The target is a coiled coil domain-containing protein from Vibrionaceae.

Target sequence: MQRQEMIDKLHNRLQDWNQEIDKLEEKANVASANAKAEYRESIEHLRARKEQAKTRINELQHASDDAWDDIKQGAEQALTSLKDAYDSAKQKF

Starting antibody Fv, numbered sequentially along each chain: VH: QVQLQQWGAGLLKPSETLSLTCAVYGGSFSGYDWSWIRQPPGKGLEWIGEIDDSGSTIYNPSLKSRVTMSVDTSKNQFSLKVSSVTAADTAVYFCARISLEGYAMDVWGKGTTVTVSS VL: QSVLTQPPSASGTPGQRVSISCSGSSSNIGKIIVWWYQQLPGTAPKLLIFADNQRPSGVPDRFSGSKSGTSASLAISGLRSEDEADYYCAAIERGTGTVVFGTGTKVTVL

Co-folded model of the target and the binder:
Amino acid sequence: MQRQEMIDKLHNRLQDWNQEIDKLEEKANVASANAKAEYRESIEHLRARKEQAKTRINELQHASDDAWDDIKQGAEQALTSLKDAYDSAKQKF
Amino acid sequence: QVQLQQWGAGLLKPSETLSLTCAVYGGSFSGYDWSWIRQPPGKGLEWIGEIDDSGSTIYNPSLKSRVTMSVDTSKNQFSLKVSSVTAADTAVYFCARISLEGYAMDVWGKGTTVTVSS
Amino acid sequence: QSVLTQPPSASGTPGQRVSISCSGSSSNIGKIIVWWYQQLPGTAPKLLIFADNQRPSGVPDRFSGSKSGTSASLAISGLRSEDEADYYCAAIERGTGTVVFGTGTKVTVL
Repeated sequence: MQRQEMIDKLHNRLQDWNQEIDKLEEKANVASANAKAEYRESIEHLRARKEQAKTRINELQHASDDAWDDIKQGAEQALTSLKDAYDSAKQKF
Repeated sequence: QVQLQQWGAGLLKPSETLSLTCAVYGGSFSGYDWSWIRQPPGKGLEWIGEIDDSGSTIYNPSLKSRVTMSVDTSKNQFSLKVSSVTAADTAVYFCARISLEGYAMDVWGKGTTVTVSS
Repeated sequence: QSVLTQPPSASGTPGQRVSISCSGSSSNIGKIIVWWYQQLPGTAPKLLIFADNQRPSGVPDRFSGSKSGTSASLAISGLRSEDEADYYCAAIERGTGTVVFGTGTKVTVL
């Protein structure tokens, strides 16, 4: 797989997760007052992990040839972590 | 030829919010990332952050709590806000395009001088 | 503490070769590509080198970049008076994903 194709795929996966987080945020906005604080905390944690994944992908865009595989693994791990956090958070909604 | 035109208020009082806008002419807006950089008088360059056309950002951690960047794709514009300014925010502010090849800041605005008074 | 360190100044006479060092770390230059920017007096920076050693269209081939380990170098051969400017290296700092600029080097043509 070409490096640019891999970078594009990672960006697309991140964008898909951003849309899923937005859907959860919509549910949080219509929740009862008692539930809103817990939901907002969950949304904040998800967005922080999304920001970390974006950062790892950006590092991959700028990686030297000899560091490519190591940095790619970090970006893939950040997206897996985001997926796991989303799956856990979604169960509360 | 792609050109970036930038504008915003150049004189602020402490605690005000700095607001700058950069418009893209002569080229595509979508598909590119965009950046803001500043340079205090007589000093070097400091990167503020970058934003993609979906609104996703990366910010300089030293500024992150006070910085918001945004895009308006209908106007081919992107913007910077820096809240709670002090004299330390006095600088020339540049907007820039991040290239598709090499991911470099390959097109720059001419700069906007921002002075925060005492 | 990640800092890209450059000499504050460098000088040469017309026709000479001038080199500017950029010292970084394993968390930036050691793993990340390097850029160089030229800033003429009173103007915005201009991209001079990307991907360690690549010149954008319009940049003369007397400008060259190189990288070894955690350090990078910009060389200007055939120095001309119009090369008198400030020069900045840049890279991404891993972890934060931020662009870090070098401290800057003023080149003077004698």

All structures and changes in binding described here come from computation, not from measurement.

Candidate 1 carries H:E101D in CDR-H3, L:I32M in CDR-L1 and L:G97Y in CDR-L3 (H: and L: mark the heavy and light chains; target residues have no prefix). Set against the starting design, its predicted binding is superior. Where glycine only grazes T55, N58 and E59, L:Y97 packs against these helical residues and H62, and hydrogen bonds to H62. L:M32 adds contact with E59, and L:R94 gains a salt bridge to it, while H:Y103 loses its backbone hydrogen bond to H62. Neither residue at H:101 engages the target steadily. The tyrosine plausibly fills vacant space, although its effect is not isolated. All three mutations enter the running best.

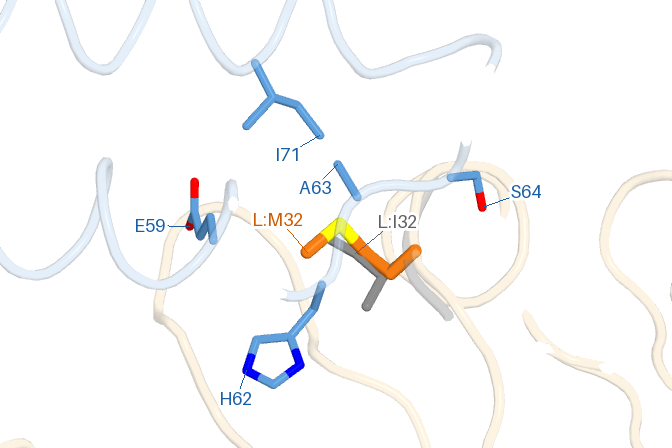
L:I32M beside E59, H62 and S64, with the old side chain in gray, the new one in orange and target residues in blue. Dashes in these pictures mark polar contacts in a single prediction; the description keeps to bonds found in a majority of the models.

Candidate 2 combines H:I58Y in CDR-H2, L:M32Y in CDR-L1 and L:I92V in CDR-L3. Predicted target engagement is greatly reduced relative to the running best. H:Y58 hydrogen bonds to N58 and the backbone of K54 and T55, but the H:E50 bond to N58 disappears. L:Y32 reaches A63 and I71 while losing its backbone bond to S64, and L:R94 lets go of E59. L:V92 still touches H62. The larger rings may displace polar contacts worth more than those they add, and none of the mutations is kept.

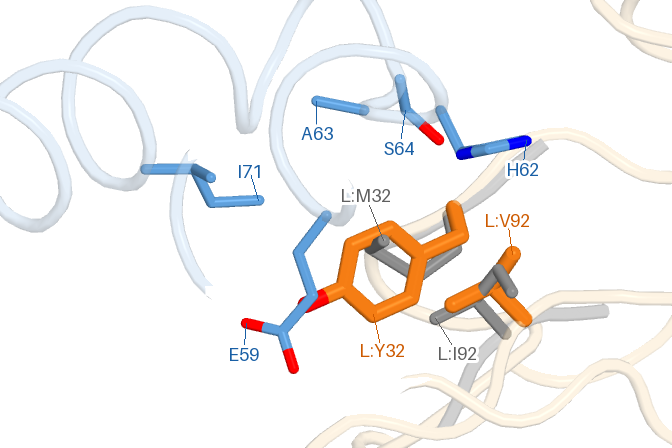
L:M32Y and L:I92V with target residues E59, H62, A63, S64 and I71.

Candidate 3 brings together H:I58V, H:Y103W in CDR-H3 and L:I33A in CDR-L1. A large impairment of binding is predicted. The shorter H:V58 only brushes N58, and L:A33 keeps its backbone bond to H62 but no longer packs against it. H:W103 still lies against Q61 and H62, without the hydrogen bond that tyrosine makes to Q4. The bonds from H:E50 to N58 and L:M32 to S64 also go, suggesting a generally looser interface. The running best stands.

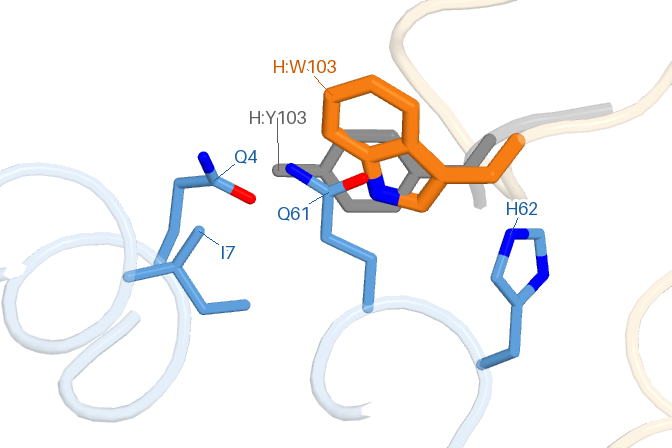
H:Y103W with target residues Q4, I7, Q61 and H62.

Candidate 4 pairs H:L100V in CDR-H3 with L:R94D in CDR-L3. Its computed affinity decreases sharply, and it is discarded. The variant cannot be placed reliably on the target, so only the former contacts offer an explanation. H:L100 scarcely reaches Q4, whereas L:R94 packs against E59 and I71 and forms salt bridges with E59 and D70. An aspartate facing these acids would probably turn attraction into repulsion.

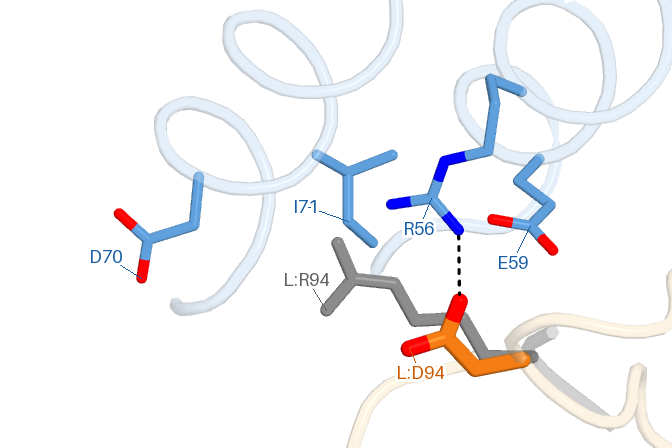
L:R94D with target residues R56, E59, D70 and I71.

Candidate 5 introduces H:D52W in CDR-H2 and L:K31Q in CDR-L1, which together lower the predicted affinity. H:W52 exchanges a salt bridge with K54 for packing against K54, T55 and N58, and both H:E50 and H:I58 lose their hold on N58. L:Q31 preserves the lysine's contacts with S64 and A67. The tryptophan therefore seems the likelier cause, and a new H:S56 hydrogen bond to E51 apparently fails to compensate. Neither mutation is retained.

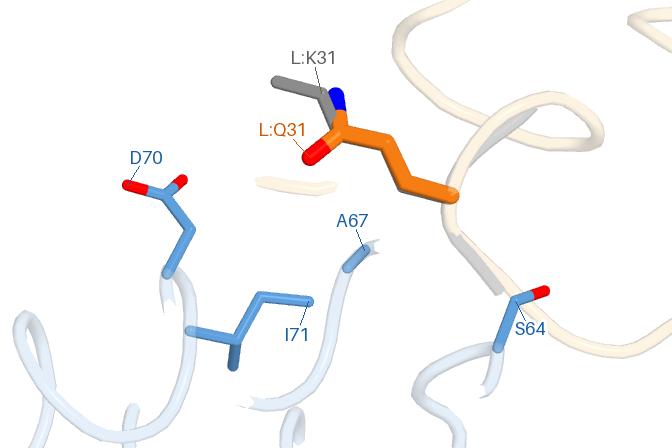
L:K31Q with target residues S64, A67, D70 and I71.

For candidate 6, with H:Y103R, L:M32Y and L:I33F, binding is expected to fall steeply. No dependable bound arrangement emerges. In the running best, all three replaced residues pack against H62, and H:Y103 also hydrogen bonds to Q4. Adjacent aromatic rings in CDR-L1 may crowd this end of the target helix, while arginine would replace a flat packing surface with a flexible, charged one. The candidate is dropped.

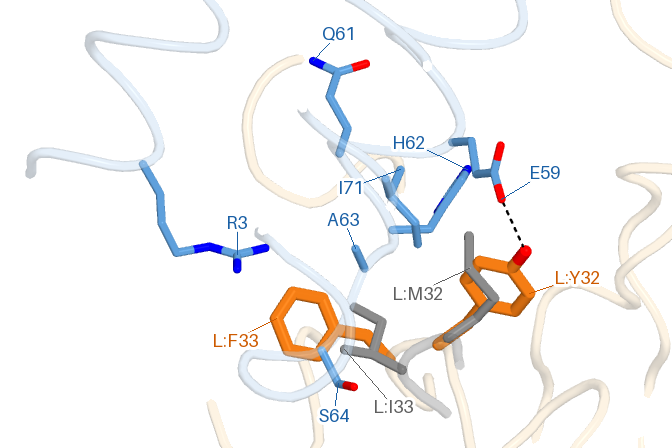
L:M32Y and L:I33F with target residues including E59, H62, A63 and S64.

Candidate 7 alters neighboring CDR-L3 positions through L:R94K and L:G95A. Compared with the running best, its modelled binding is far inferior, and it is set aside. Its position on the target is uncertain. Lysine preserves the charge but may not reproduce arginine's reach to both E59 and D70. The L:G95 backbone hydrogen bonds to R56 and E59, possibly in a conformation that alanine disfavors. Either conservative change could account for the loss.

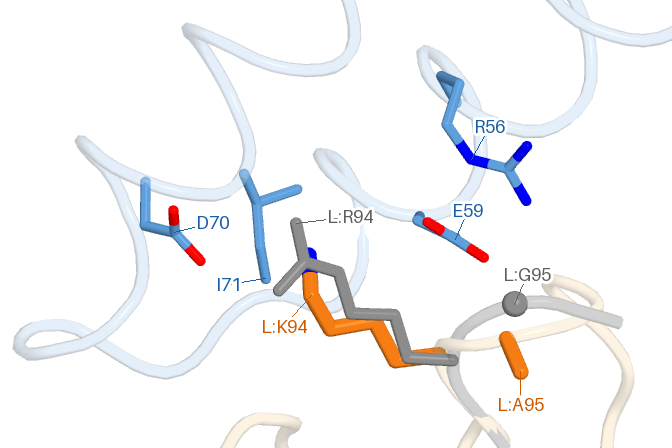
L:R94K and L:G95A laid onto the earlier design's pose, with R56, E59, D70 and I71.

Candidate 8 contains H:S56A in CDR-H2, L:I33F and L:I92W. Computed engagement of the target is much weaker than for the running best, which stays in place. H:56 remains marginal to K54. L:F33 packs against R3, A63 and S64 instead of H62, L:W92 extends to E59, and the binder shifts. Hydrogen bonds from H:Y103 to Q4 and from L:M32 and framework residue L:K67 to S64 are lost, and L:R94 approaches the similarly charged R56. Excess bulk around H62 may push the interface out of register.

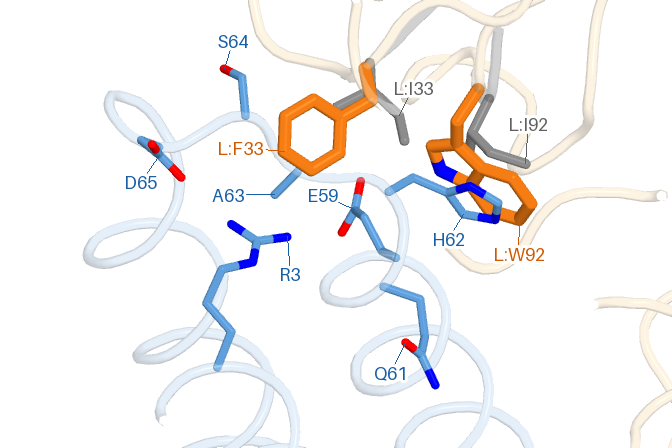
L:I33F and L:I92W with target residues including R3, E59, H62, A63 and S64.

Candidate 9 couples L:M32S with L:Y97V. The prediction is a severe impairment of binding, so neither is adopted. The new contacts cannot be assigned with confidence. Both original side chains cover E59 and H62, and L:Y97 also spans T55 and N58. Serine and valine are probably too short to cover that surface, and the valine side chain cannot hydrogen bond to H62.

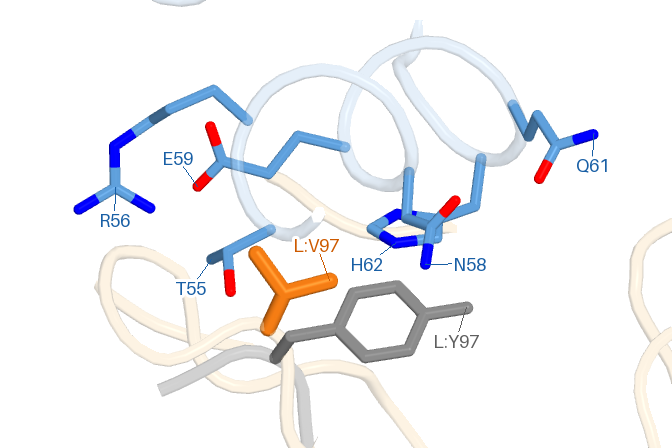
L:Y97V with target residues including T55, N58, E59 and H62.

Candidate 10 carries H:Y103R, L:K31F and L:M32Y. Its predicted affinity decreases greatly, leaving the running best unchanged. The modelled complex is too uncertain to interpret. Before mutation, L:K31 and L:M32 both hold S64 through backbone hydrogen bonds. Such bonds need no particular side chain but do depend on loop shape, which neighboring rings could distort. Removing the tyrosine that contacts Q4, Q61 and H62 may add to the cost.

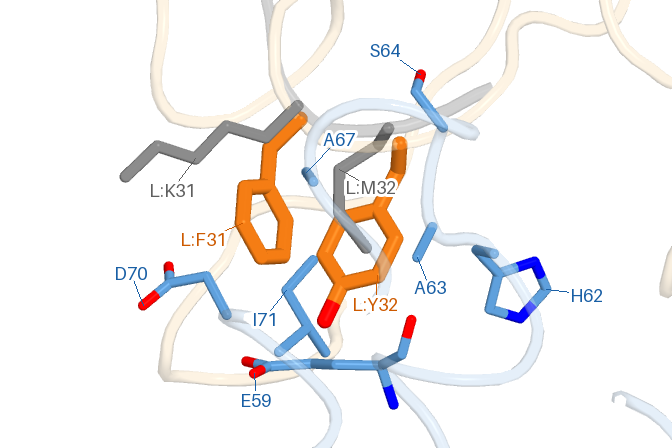
L:K31F and L:M32Y laid onto the earlier design's pose, near E59, H62, S64 and A67.

Candidate 11 places L:T96Q and L:Y97Q in CDR-L3, which lowers the computed affinity by a wide margin. No well-defined binding mode is found. L:T96 has only glancing contact with R56 and E59, so the larger loss is plausibly at L:97. Glutamine can hydrogen bond, but lacks the broad ring that tyrosine lays across T55, N58, E59 and H62. Both mutations are rejected.

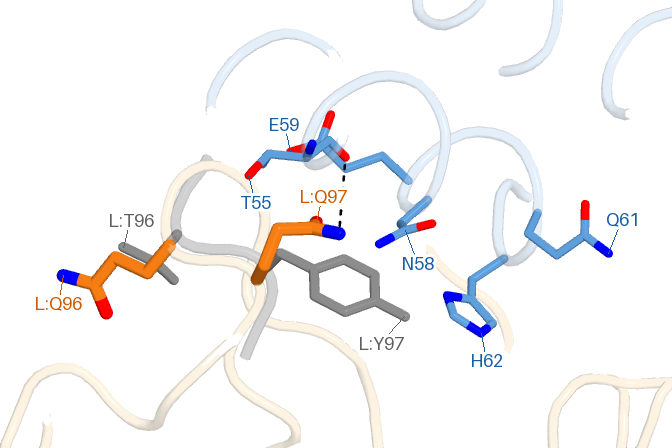
L:Y97Q and L:T96Q with target residues T55, N58, E59, Q61 and H62.

For candidate 12, comprising H:Y103R, L:K31F and L:Y97F, a large fall in binding is expected. Again the binder has no reliable placement. Phenylalanine at L:97 retains the ring but lacks the hydroxyl needed for a side-chain hydrogen bond to H62. The other two mutations also occur in candidate 10, so this result cannot establish the value of that hydroxyl. Nothing is carried forward.

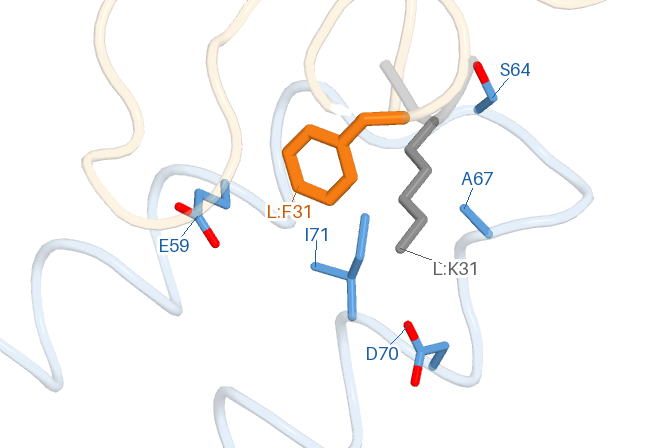
L:K31F laid onto the earlier design's pose, with E59, S64, A67, D70 and I71.

Candidate 13 pairs H:L100R with L:I92V. Set against the running best, its predicted binding is superior. H:R100 only skims Q4, as leucine does, and L:V92 packs against H62, as isoleucine does, so the contacts do not explain the gain. The result does suggest that L:I92V is not the main liability in candidate 2. Both mutations join the running best.

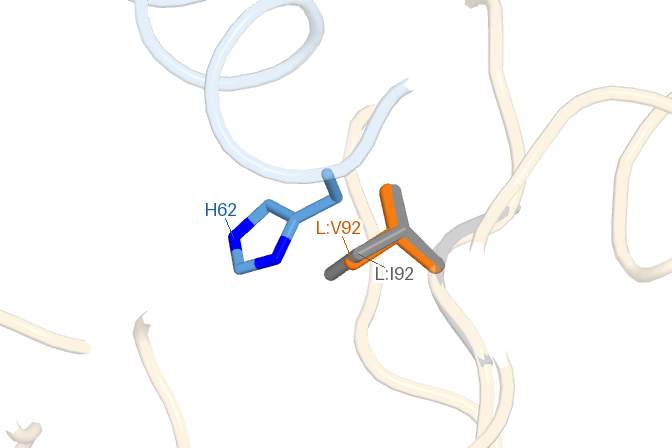
L:I92V with target residue H62.

Candidate 14 combines L:I33H and L:G95Q. Modelled target engagement is reduced relative to the running best. L:H33 maintains the contacts with H62, adds packing against A63 and S64, and hydrogen bonds to the A63 backbone. L:Q95, however, loses glycine's backbone bonds to R56 and E59, while adjacent L:R94 loses its E59 packing and D70 salt bridge. Together with candidate 7, this suggests that the loop depends on glycine to approach the helix closely. Neither mutation is kept.

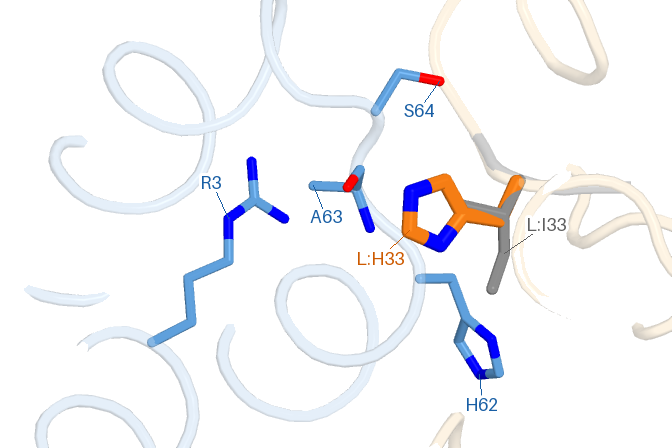
L:I33H with target residues R3, H62, A63 and S64.

Candidate 15 contains H:S56D and L:I33M. An improvement in binding is predicted. Whereas serine hardly reaches K54, H:D56 packs against it, forms a salt bridge with K50 and hydrogen bonds to N18. L:M33 preserves the contacts with H62. Elsewhere, L:M32 gains I71, and H:Y103 trades packing against H62 for I7. A carboxylate beside the target's lysines is the most evident explanation, although the methionine may contribute. Both mutations pass into the running best.

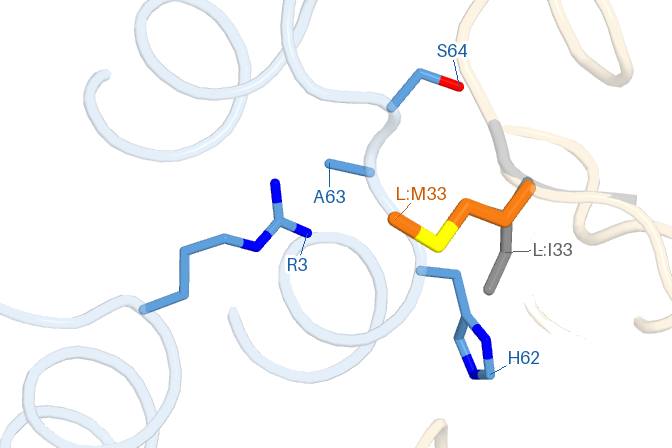
L:I33M with target residues R3, H62, A63 and S64.

Candidate 16 carries H:D56L, the reversion L:M33I and L:Y97E. Its computed affinity decreases steeply. H:L56 still touches K54 but cannot keep the polar bonds to N18 and K50, and framework residue H:K64 loses its salt bridge with E51. L:E97 pairs with R56, yet gives up N58 and H62 and sits close to the negative E59. Contacts at L:33 are unchanged. Poorer charge matching and lost aromatic packing probably combine, and the running best is retained.

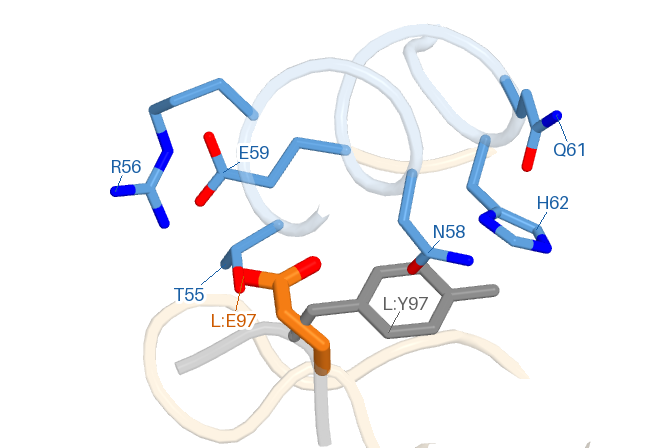
L:Y97E with target residues including T55, R56, E59 and H62.

Candidate 17 introduces H:D56A, L:R94P and L:Y97F, greatly lowering the predicted affinity. H:A56 makes no persistent contact, and the H:K64 salt bridge with E51 is lost. L:P94 touches E59 but neither D70 nor I71. L:F97 keeps the tyrosine's packing without its hydrogen bond to H62. Each mutation removes a polar interaction, suggesting that packing alone is insufficient, though their shares cannot be separated. None is adopted.

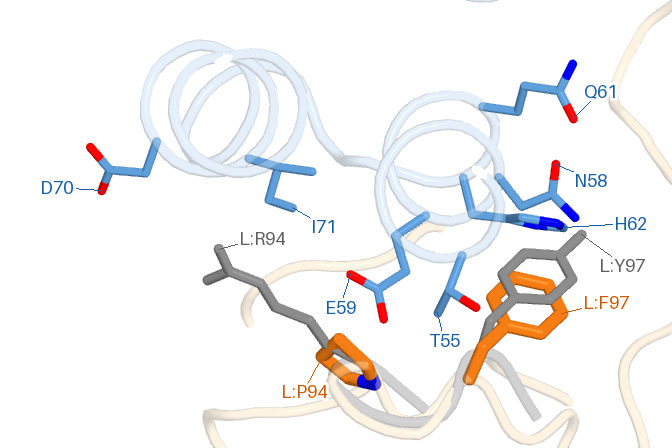
L:Y97F and L:R94P with target residues including N58, E59, H62, D70 and I71.

The best design overall is candidate 15, which is predicted to bind far better than the starting Fv. It accumulates H:S56D, H:L100R, H:E101D, L:I32M, L:I33M, L:I92V and L:G97Y.

Final sequence: VH: QVQLQQWGAGLLKPSETLSLTCAVYGGSFSGYDWSWIRQPPGKGLEWIGEIDDSGDTIYNPSLKSRVTMSVDTSKNQFSLKVSSVTAADTAVYFCARISRDGYAMDVWGKGTTVTVSS VL: QSVLTQPPSASGTPGQRVSISCSGSSSNIGKMMVWWYQQLPGTAPKLLIFADNQRPSGVPDRFSGSKSGTSASLAISGLRSEDEADYYCAAVERGTYTVVFGTGTKVTVL

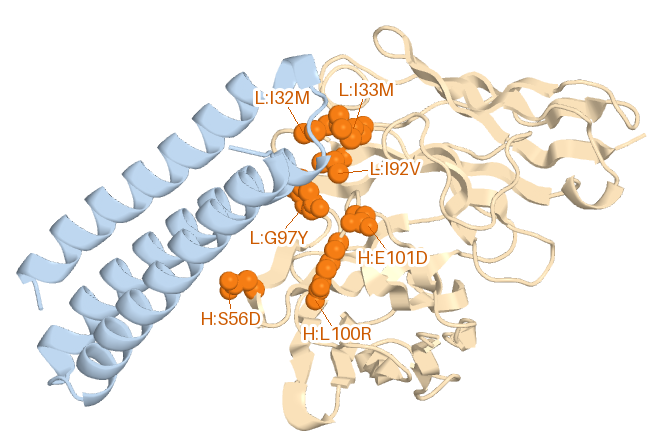
The whole final complex, with the target in pale blue, the binder in pale orange and side chains that differ from the start as orange spheres.

The predictions favor a binder that surrounds H62 and matches the charges on either side of it, although every candidate changes several residues and individual preferences remain inferences. Tyrosine suits L:97, where it covers T55, N58 and E59 and hydrogen bonds to H62. Alongside L:W35, moderately sized nonaromatic side chains complete the packing around H62: methionine at L:32, methionine or isoleucine at L:33, and valine or isoleucine at L:92. The CDR-L1 backbone holds H62 and S64, and tyrosine at H:103 links Q4, I7 and Q61.

Toward one end, the favored design has arginine at L:94 for D70, with glycine at L:95 permitting backbone bonds to R56 and E59. Toward the other, it has aspartates at H:52 and H:56 for K54 and K50, supported by H:E50 and H:I58 at N58 and by H:K64 at E51. The predictions disfavor candidates that add rings at L:31 to L:33, L:92, H:52 or H:58, replace L:Y97 or H:Y103, alter L:R94 or L:G95, or remove the CDR-H2 aspartates. Added contact is generally not favored when it comes at the expense of these hydrogen bonds and salt bridges.